# Design review: a nanobody against an endonuclease domain-containing protein from Hyphomicrobiales

The target is an endonuclease domain-containing protein from Hyphomicrobiales, and the binder is a nanobody. Every pose and outcome below was computed by a structure prediction model; none was measured.

Target sequence: MRGLRVLEIRRARELRRLSPAAERILWSRLKSRGLQGAKFVRSEPIGPYFADFACRAAKLVVEIDGETHSSDEEIAHDRRRSAFLQTQGYRVLRFANAQIYENVEAVLDEIAQALTESSGKAD
Starting nanobody: QVQLQESGGGLVQPGGSLRLSCAASGTPISDLIMGWYRQAPGKERELVASIFDGGKTYYAESVEGRFTISRDNVKNTLYLQMNSLKPEDTAMYYCRDYLTDSWGQGTQVTVSS

Co-folded model of the target and the binder:
């Protein structure tokens, strides 16, 4: 039985409903294997955290930070989150909302480069 | 699929004003996430302003306080009101829908004394 998993699924749906525009913009480009054929999933649970986007095959997490991530406590939480994901073998790419609005193509290029590097390291 | 067409560009003196229009067809503009970009000769295309499906706006620092992005859902048209224009605002201006990755053909704005 997946009681905690069911709650996680409901929470993930709720967060997607409240997603900021930057997440919608980036998702419109990642969905349906739109970037190098990689399968990304939104709001992917990894341990106690939800990754904004994850490609499990490439062990790649993409995170979009709100423009209010400036307090010492928020920075420390993001560091702990990233450290945990790294212990699970994930590479974490982090982008500000403004990077998406200003130049989503540059963000996609960086994600694509990371996907290529993951494929090259698989040997 | 959305089609976008810009208009309203022209020649204006420094300190002047222009209003750009971007007529959208194929999808209600209220459902889109849209923005204005500009490209000066020899430079990369840069964001000027964005308007999101909830009406929230975002401005490049260089235009904040001088430019206003807005939309008219009845006319299905995106606008850019440009006030206090400077020579460095001279560029080809493009409208964009982020979700379909659609662009207009552009309208030229020239600010020259």
């Amino acid at each position: 039985m997946r009681g905690l998993r069911v709650l996680e699924i409901r929470r993930a749906r709720e967060l997607r409903r409240l997603s900021p525009a930057a997440e919608r913009i980036l998702w419109s480009r990642l969905k349906s294997r739109g970037l190098q054929g990689a399968k990304f999933v939104r709001s992917e649970p990894i341990g106690p955290y939800f990754a904004d986007f994850a490609c499990r095959a490439a062990k790649l997490v993409v995170e979009i930070d709100g423009e209010t991530h400036s307090s010492d406590e928020e920075i420390a939480h993001d560091r702990r989150r990233s450290a945990f994901l790294q212990t699970q073998g994930y590479r974490v790419l982090r982008f500000a909302n403004a990077q998406i609005y200003e130049n989503v193509e540059a963000v996609l290029d960086e994600i694509a480069q990371a996907l290529t590097e993951s494929s090259g390291k698989a040997d | 699929q959305v089609q976008l067409q810009e208009s309203g560009g022209g020649l204006v003196q420094p300190g002047g004003s222009l209003r750009l229009s971007c007529a959208a067809s194929g999808t209600p503009i209220s459902d889109l996430i849209m923005g204005w970009y500009r490209q000066a000769p020899g430079k990369e295309r840069e964001l000027v302003a964005s308007i999101f499906d909830g009406g929230k706006t975002y401005y490049a620092e260089s235009v904040e306080g001088r430019f206003t992005i807005s939309r008219d859902n009845v006319k299905n048209t995106l606008y850019l009101q440009m006030n206090s224009l400077k020579p460095e605002d001279t560029a080809m201006y493009y409208c964009r829908d982020y979700l379909t990755d659609s662009w207009g053909q552009g309208t030229q704005v020239t600010v020259s004394s």

The target site is formed by two helical stretches, one with P20, A21, R24, I25, S28 and R29, the other with A98, I100, Y101, V104 and E105, plus loop residues S19 and E102. It mixes greasy surface (A21, I25, Y101) with charges of both signs (R24, R29, E102, E105). In the starting model, binder residues I33, F52, Y98 and L99 cover the greasy part, with framework L47 against Y101 and E102. Binder D53 pairs with R24, R96 with E105, and D101 with R29. Y58 hydrogen-bonds to E102, while Y37 and Y98 hydrogen-bond to the backbone of Y101.

Each step changed the best design so far, called the reference, and was compared with it. A mutation was carried forward only if the reference changed.

1. The first step combined S50L in CDR2 with R96N in CDR3. S50 lay at the edge of target Y101, making little contact; R96 formed a salt bridge with target E105, although it also sat near the like-charged R29. The pair was predicted to weaken binding by a large margin, and the starting design stayed the reference. The model settled on no reliable pose, so there were no new contacts to read. Asparagine carries no charge to pair with E105, which may have contributed, but the two mutations were not separated.

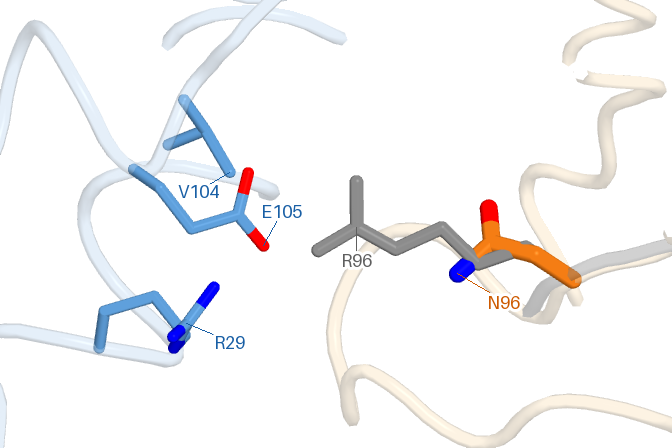
R96N laid onto the earlier design's pose, with the old side chain gray, the new one orange, and target R29, V104 and E105 blue. Throughout, dashed lines are the polar contacts of just the one model drawn; only those that persist from model to model count as bonds in the text.

2. Next came D31N in CDR1 with F52L in CDR2. D31 only grazed target R24, while F52 lay against A21 and Y101. The calculation strongly disfavored this double mutant, and the reference was unchanged. Again no dependable pose emerged. Leucine is smaller than phenylalanine and lacks its ring, so lost contact with Y101 is a possible cause, though D31N changed too.

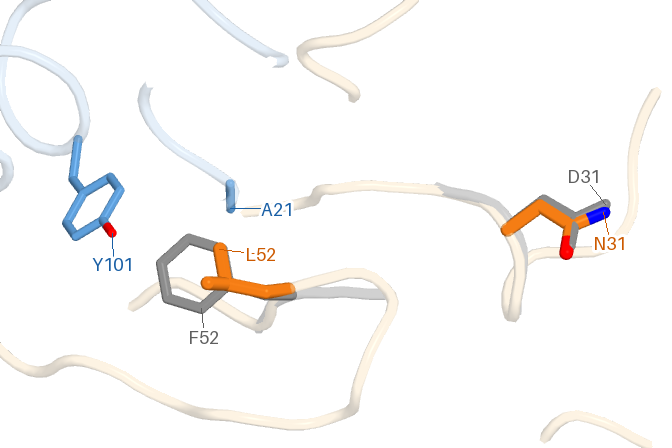
F52L and D31N laid onto the earlier design's pose, beside target A21 and Y101.

3. D53W was tested alone. D53, in CDR2, made a salt bridge with target R24. The tryptophan variant is expected to be a much weaker binder, and D53 was kept. Its binding pose could not be modelled with confidence. The likely reason is that a bulky, uncharged side chain replaced one that was small and opposite in charge to R24.

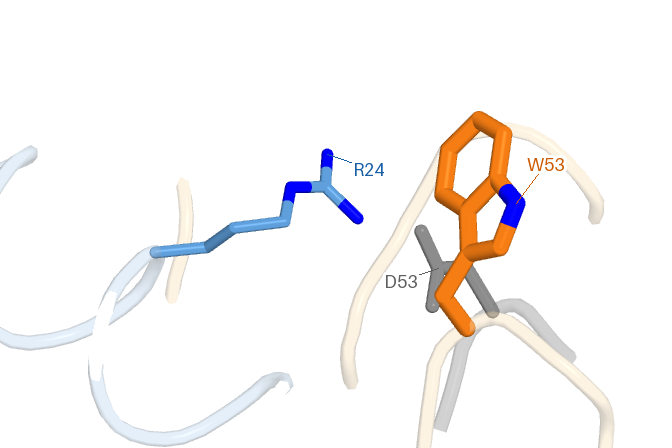
D53W laid onto the earlier design's pose, near target R24.

4. This step joined S50R to L99I. S50 still had only slight contact with Y101, and L99, in CDR3, covered target R24 and I25. A large predicted loss followed, leaving the reference in place. With no trustworthy pose, the contacts cannot say which mutation did the harm. Arginine would bring a long, charged side chain to a spot beside an aromatic residue, whereas leucine to isoleucine is a mild change of shape, so S50R is the likelier suspect.

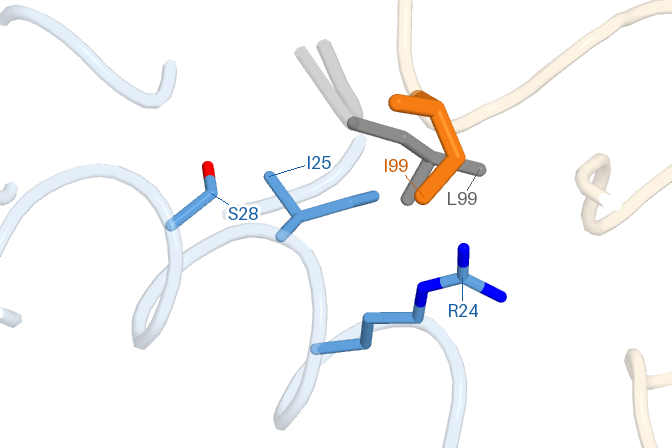
L99I beside target R24, I25 and S28.

5. I33S in CDR1 was paired with L99Y in CDR3. I33 lay against target A21, R24 and I25; L99 covered R24 and I25. Predicted binding was about level with the reference, which was retained. The pose, however, had moved: Y99 now sat against target H69 and hydrogen-bonded to D78, and S33 made only slight contact with Q99. Having lost two greasy side chains, the binder may simply have found another surface, so this result says little about the original site.

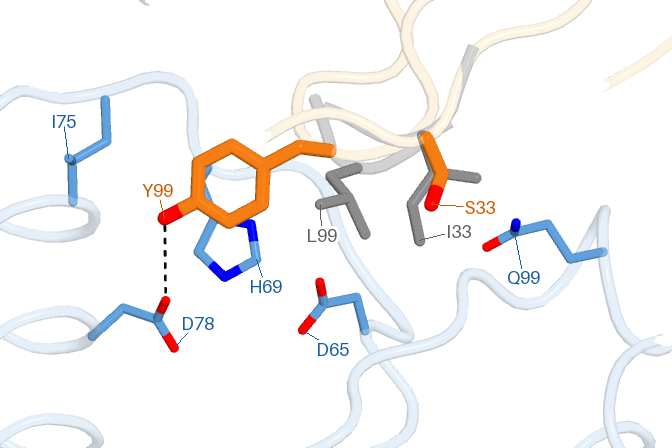
L99Y and I33S in the new pose, with the old binder laid onto it, near target D65, H69, I75, D78 and Q99.

6. S50V was then tried alone, at the position beside target Y101 where serine made little contact. It is predicted to strengthen binding, and V50 entered the reference. The listed contact hardly changed, so the contacts do not explain the gain; a small greasy side chain may suit the neighborhood of an aromatic residue better than a polar one.

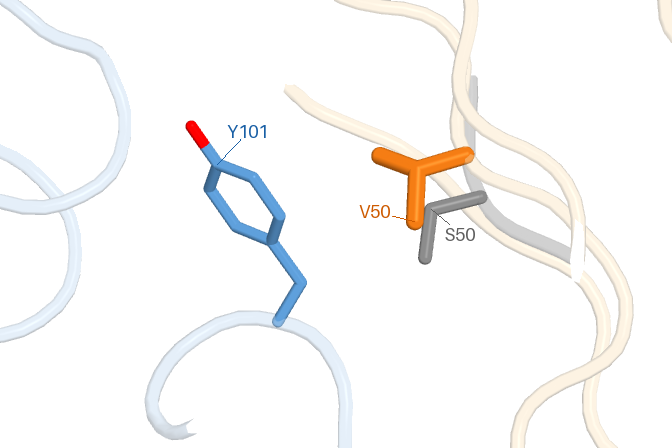
S50V beside target Y101.

7. On the new reference, R96K was combined with Y98F, both in CDR3. R96 had its salt bridge with target E105, and Y98 lay against I25 and Y101 while hydrogen-bonding to the backbone of Y101. The pair is expected to be a far weaker binder, so both original residues stayed. No firm pose was obtained. Lysine keeps the positive charge, but phenylalanine lacks the hydroxyl needed for a side-chain hydrogen bond; that loss may matter, though the step does not isolate it.

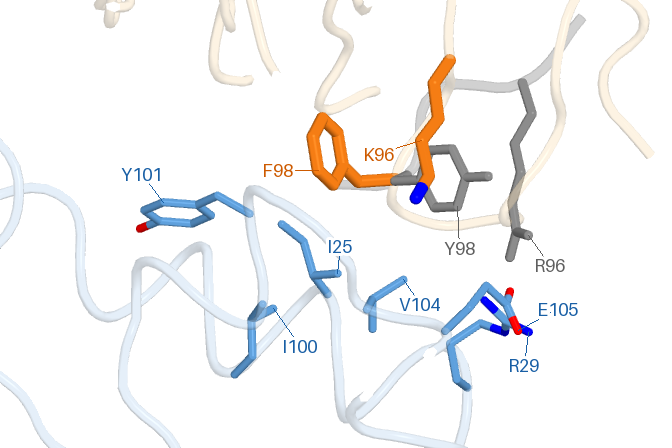
Y98F and R96K near target I25, R29, I100, Y101, V104 and E105.

8. D53N and Y58T were made together in CDR2. D53 paired with target R24; Y58 lay against Y101 and hydrogen-bonded to E102. The calculation disfavored the combination heavily, and the reference held. The model gave no convincing pose. One mutation removed a charge and the other an aromatic ring, and either could account for the loss.

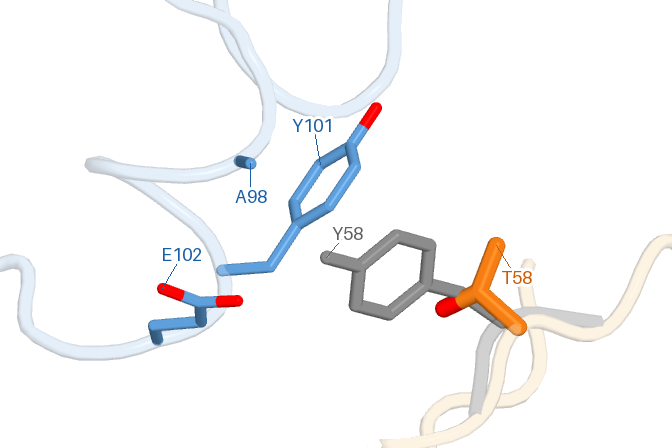
Y58T laid onto the earlier design's pose, near target A98, Y101 and E102.

9. D31N was now tested by itself, D31 having only light contact with target R24. Binding was predicted to be essentially unchanged, so D31 remained in the reference. N31 touched R24 just as lightly, which fits a side chain at the margin of the interface.

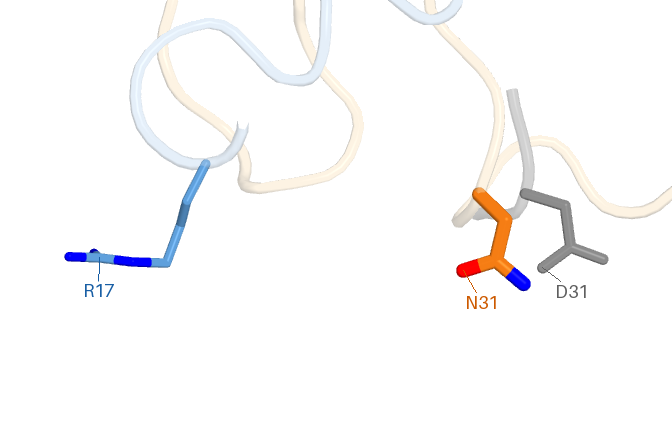
D31N near target R17.

10. Y98R and D101L altered two CDR3 residues at once. Y98 contacted I25 and Y101 and hydrogen-bonded to the latter's backbone; D101 formed a salt bridge with target R29 but lay near the like-charged E105. A large predicted loss resulted, and neither mutation was kept. No reliable pose remained to compare. Arginine puts a charge where an aromatic ring had met greasy surface, a plausible cause, though D101L also removed a salt bridge partner.

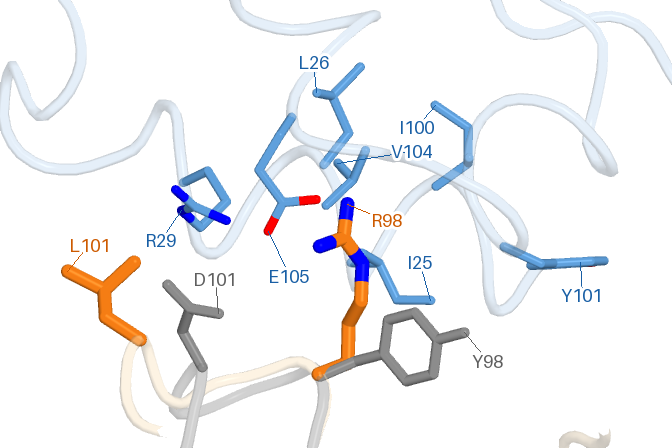
Y98R and D101L laid onto the earlier design's pose, near target I25, L26, R29, I100, Y101, V104 and E105.

11. The same two positions were changed again, this time as Y98D/D101E, starting from the same contacts. This variant is also expected to be a much weaker binder, and the reference stood. Once more, the pose was unresolved. Since D101E preserves the negative charge, the swap of a large aromatic for a small acid at position 98 is the more probable problem.

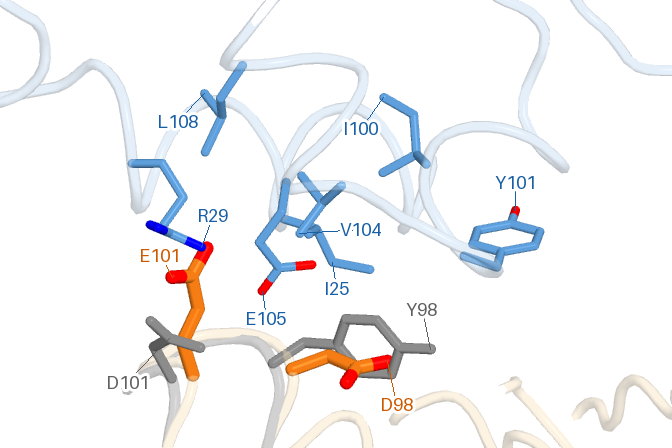
Y98D and D101E laid onto the earlier design's pose, near target I25, R29, I100, Y101, V104, E105 and L108.

12. D31W was joined to D53Q. D31 had its light contact with target R24, and D53 its salt bridge with the same residue. Binding was predicted to weaken greatly, so both aspartates stayed. The model offered no credible pose. Losing two negative charges near R24 may have hurt, but the bulk of W31 is an equally open explanation.

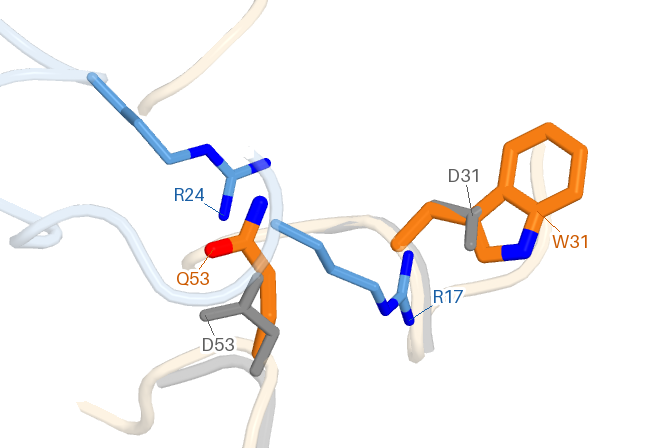
D31W and D53Q laid onto the earlier design's pose, near target R17 and R24.

13. I33L in CDR1 was paired with D101N in CDR3. I33 lay against target A21 and I25; D101 had its salt bridge with R29 and its unfavorable closeness to E105. The double mutant was favored by the calculation, and both mutations joined the reference. L33 kept the contacts with A21 and I25, while N101 only skimmed R29 and E105. Relief of the like charge near E105 may have outweighed the lost salt bridge, but the share of each mutation is unknown.

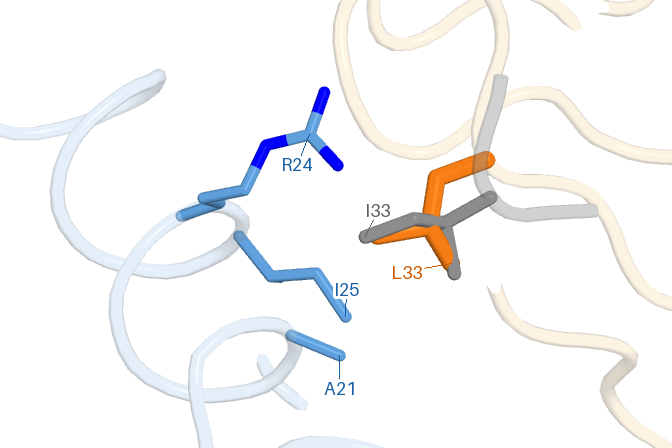
I33L near target A21, R24 and I25.

14. D31N/F52L returned, now on a reference carrying V50, L33 and N101. In this background D31 had no steady target contact, and F52 still covered A21 and Y101. The pair brought a predicted gain and was carried forward. L52 kept both contacts, N31 lightly touched R24, V50 now lay against Y101, and D53 met P20 and hydrogen-bonded to the backbone of A21. The smaller L52 may have let neighboring residues settle closer, a benefit that evidently depends on the background.

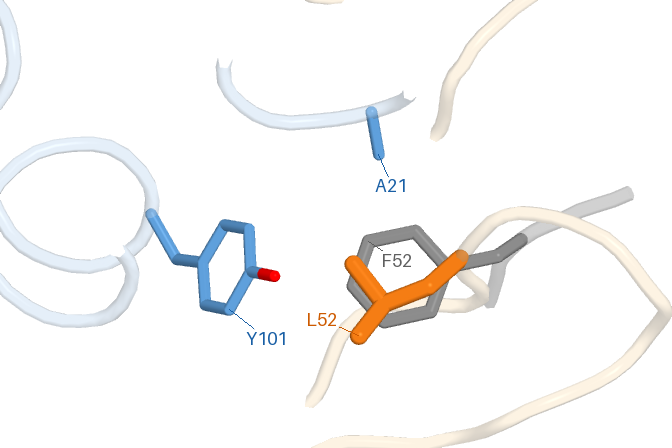
F52L near target A21 and Y101.

15. Y58F was combined with Y98G. Y58 lay against target A98, Y101 and E102 and hydrogen-bonded to E102; Y98 contacted I25 and Y101, with its hydrogen bond to the Y101 backbone. The outcome was a large predicted loss, and the reference kept both tyrosines. No sound pose was found. Y58F removes a hydroxyl, but Y98G strips away a whole side chain and is probably the heavier blow.

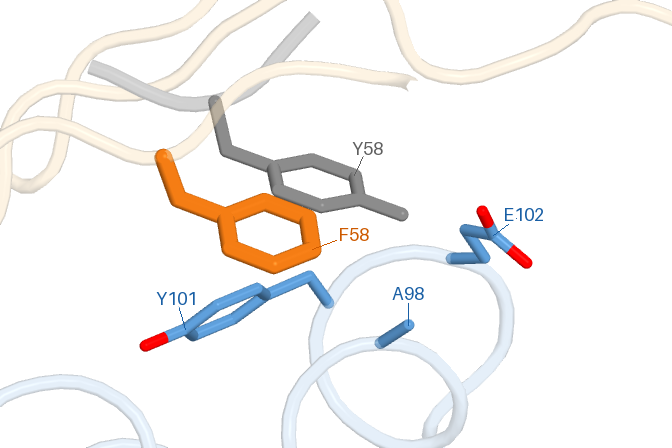
Y58F near target A98, Y101 and E102.

16. K56G and Y58K were introduced together in CDR2. K56 had no steady target contact, whereas Y58 had the contacts just described. The pair is expected to be a far weaker binder, and it was not adopted. The pose was again uncertain. Lysine could still meet the charge of E102 but has no aromatic ring to place against Y101, which may be why; K56G cannot be ruled out.

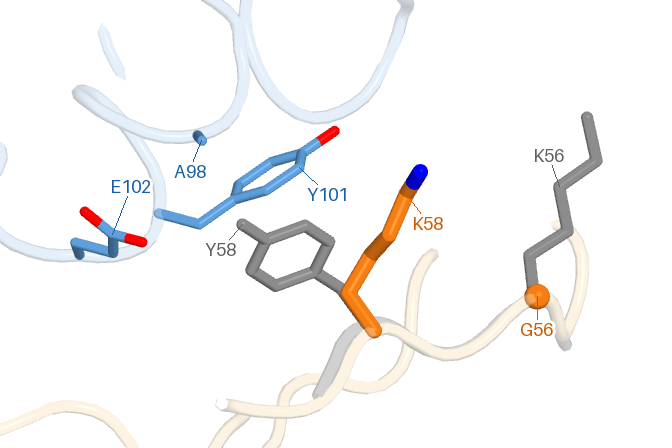
Y58K and K56G near target A98, Y101 and E102.

The best design overall is the reference from step 14, carrying D31N, I33L, S50V, F52L and D101N. It is predicted to bind far more strongly than the starting nanobody.

Final nanobody: QVQLQESGGGLVQPGGSLRLSCAASGTPISNLLMGWYRQAPGKERELVAVILDGGKTYYAESVEGRFTISRDNVKNTLYLQMNSLKPEDTAMYYCRDYLTNSWGQGTQVTVSS

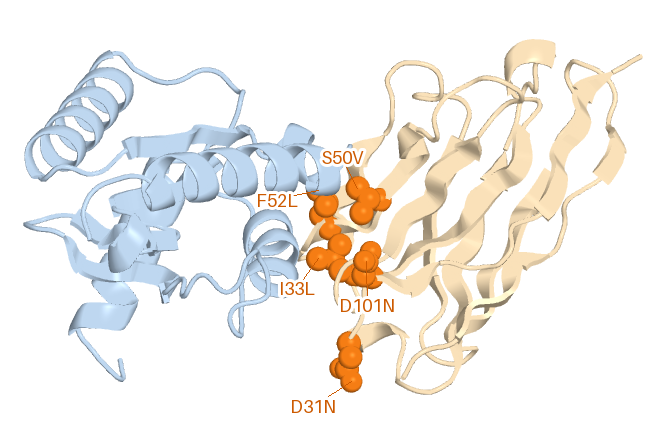
The whole final complex, target pale blue and binder pale orange, with the side chains that differ from the start as orange spheres.

What the predictions favor for this target is a greasy binder center ringed by a few well-placed polar groups. Over A21, I25 and Y101, leucine at 33 and 52 and valine at 50 belong to the best design, though only S50V was shown to help alone, and F52L was part of a gain only in the later background. Leucine at 99 is worth keeping: isoleucine came with a loss and tyrosine with a shifted pose, both in pairs.

Tyrosine is the safest choice at 58 and 98, where it combines an aromatic face with a hydrogen bond to E102 or to the Y101 backbone. Every replacement tried at either position accompanied a large predicted loss, always with a second mutation.

Among charges, aspartate at 53 has the clearest support, since D53W failed alone. It faced R24 at first and P20 and A21 in the final model. Arginine at 96, opposite E105, also looks worth holding, though its replacements were never tested singly. Position 101 tolerates asparagine near R29 and E105, so a negative charge there seems unnecessary. Position 31 is permissive toward asparagine.

The main things to avoid are bulk at 53, loss of the tyrosines, and treating a mutation's first result as final once its surroundings have changed.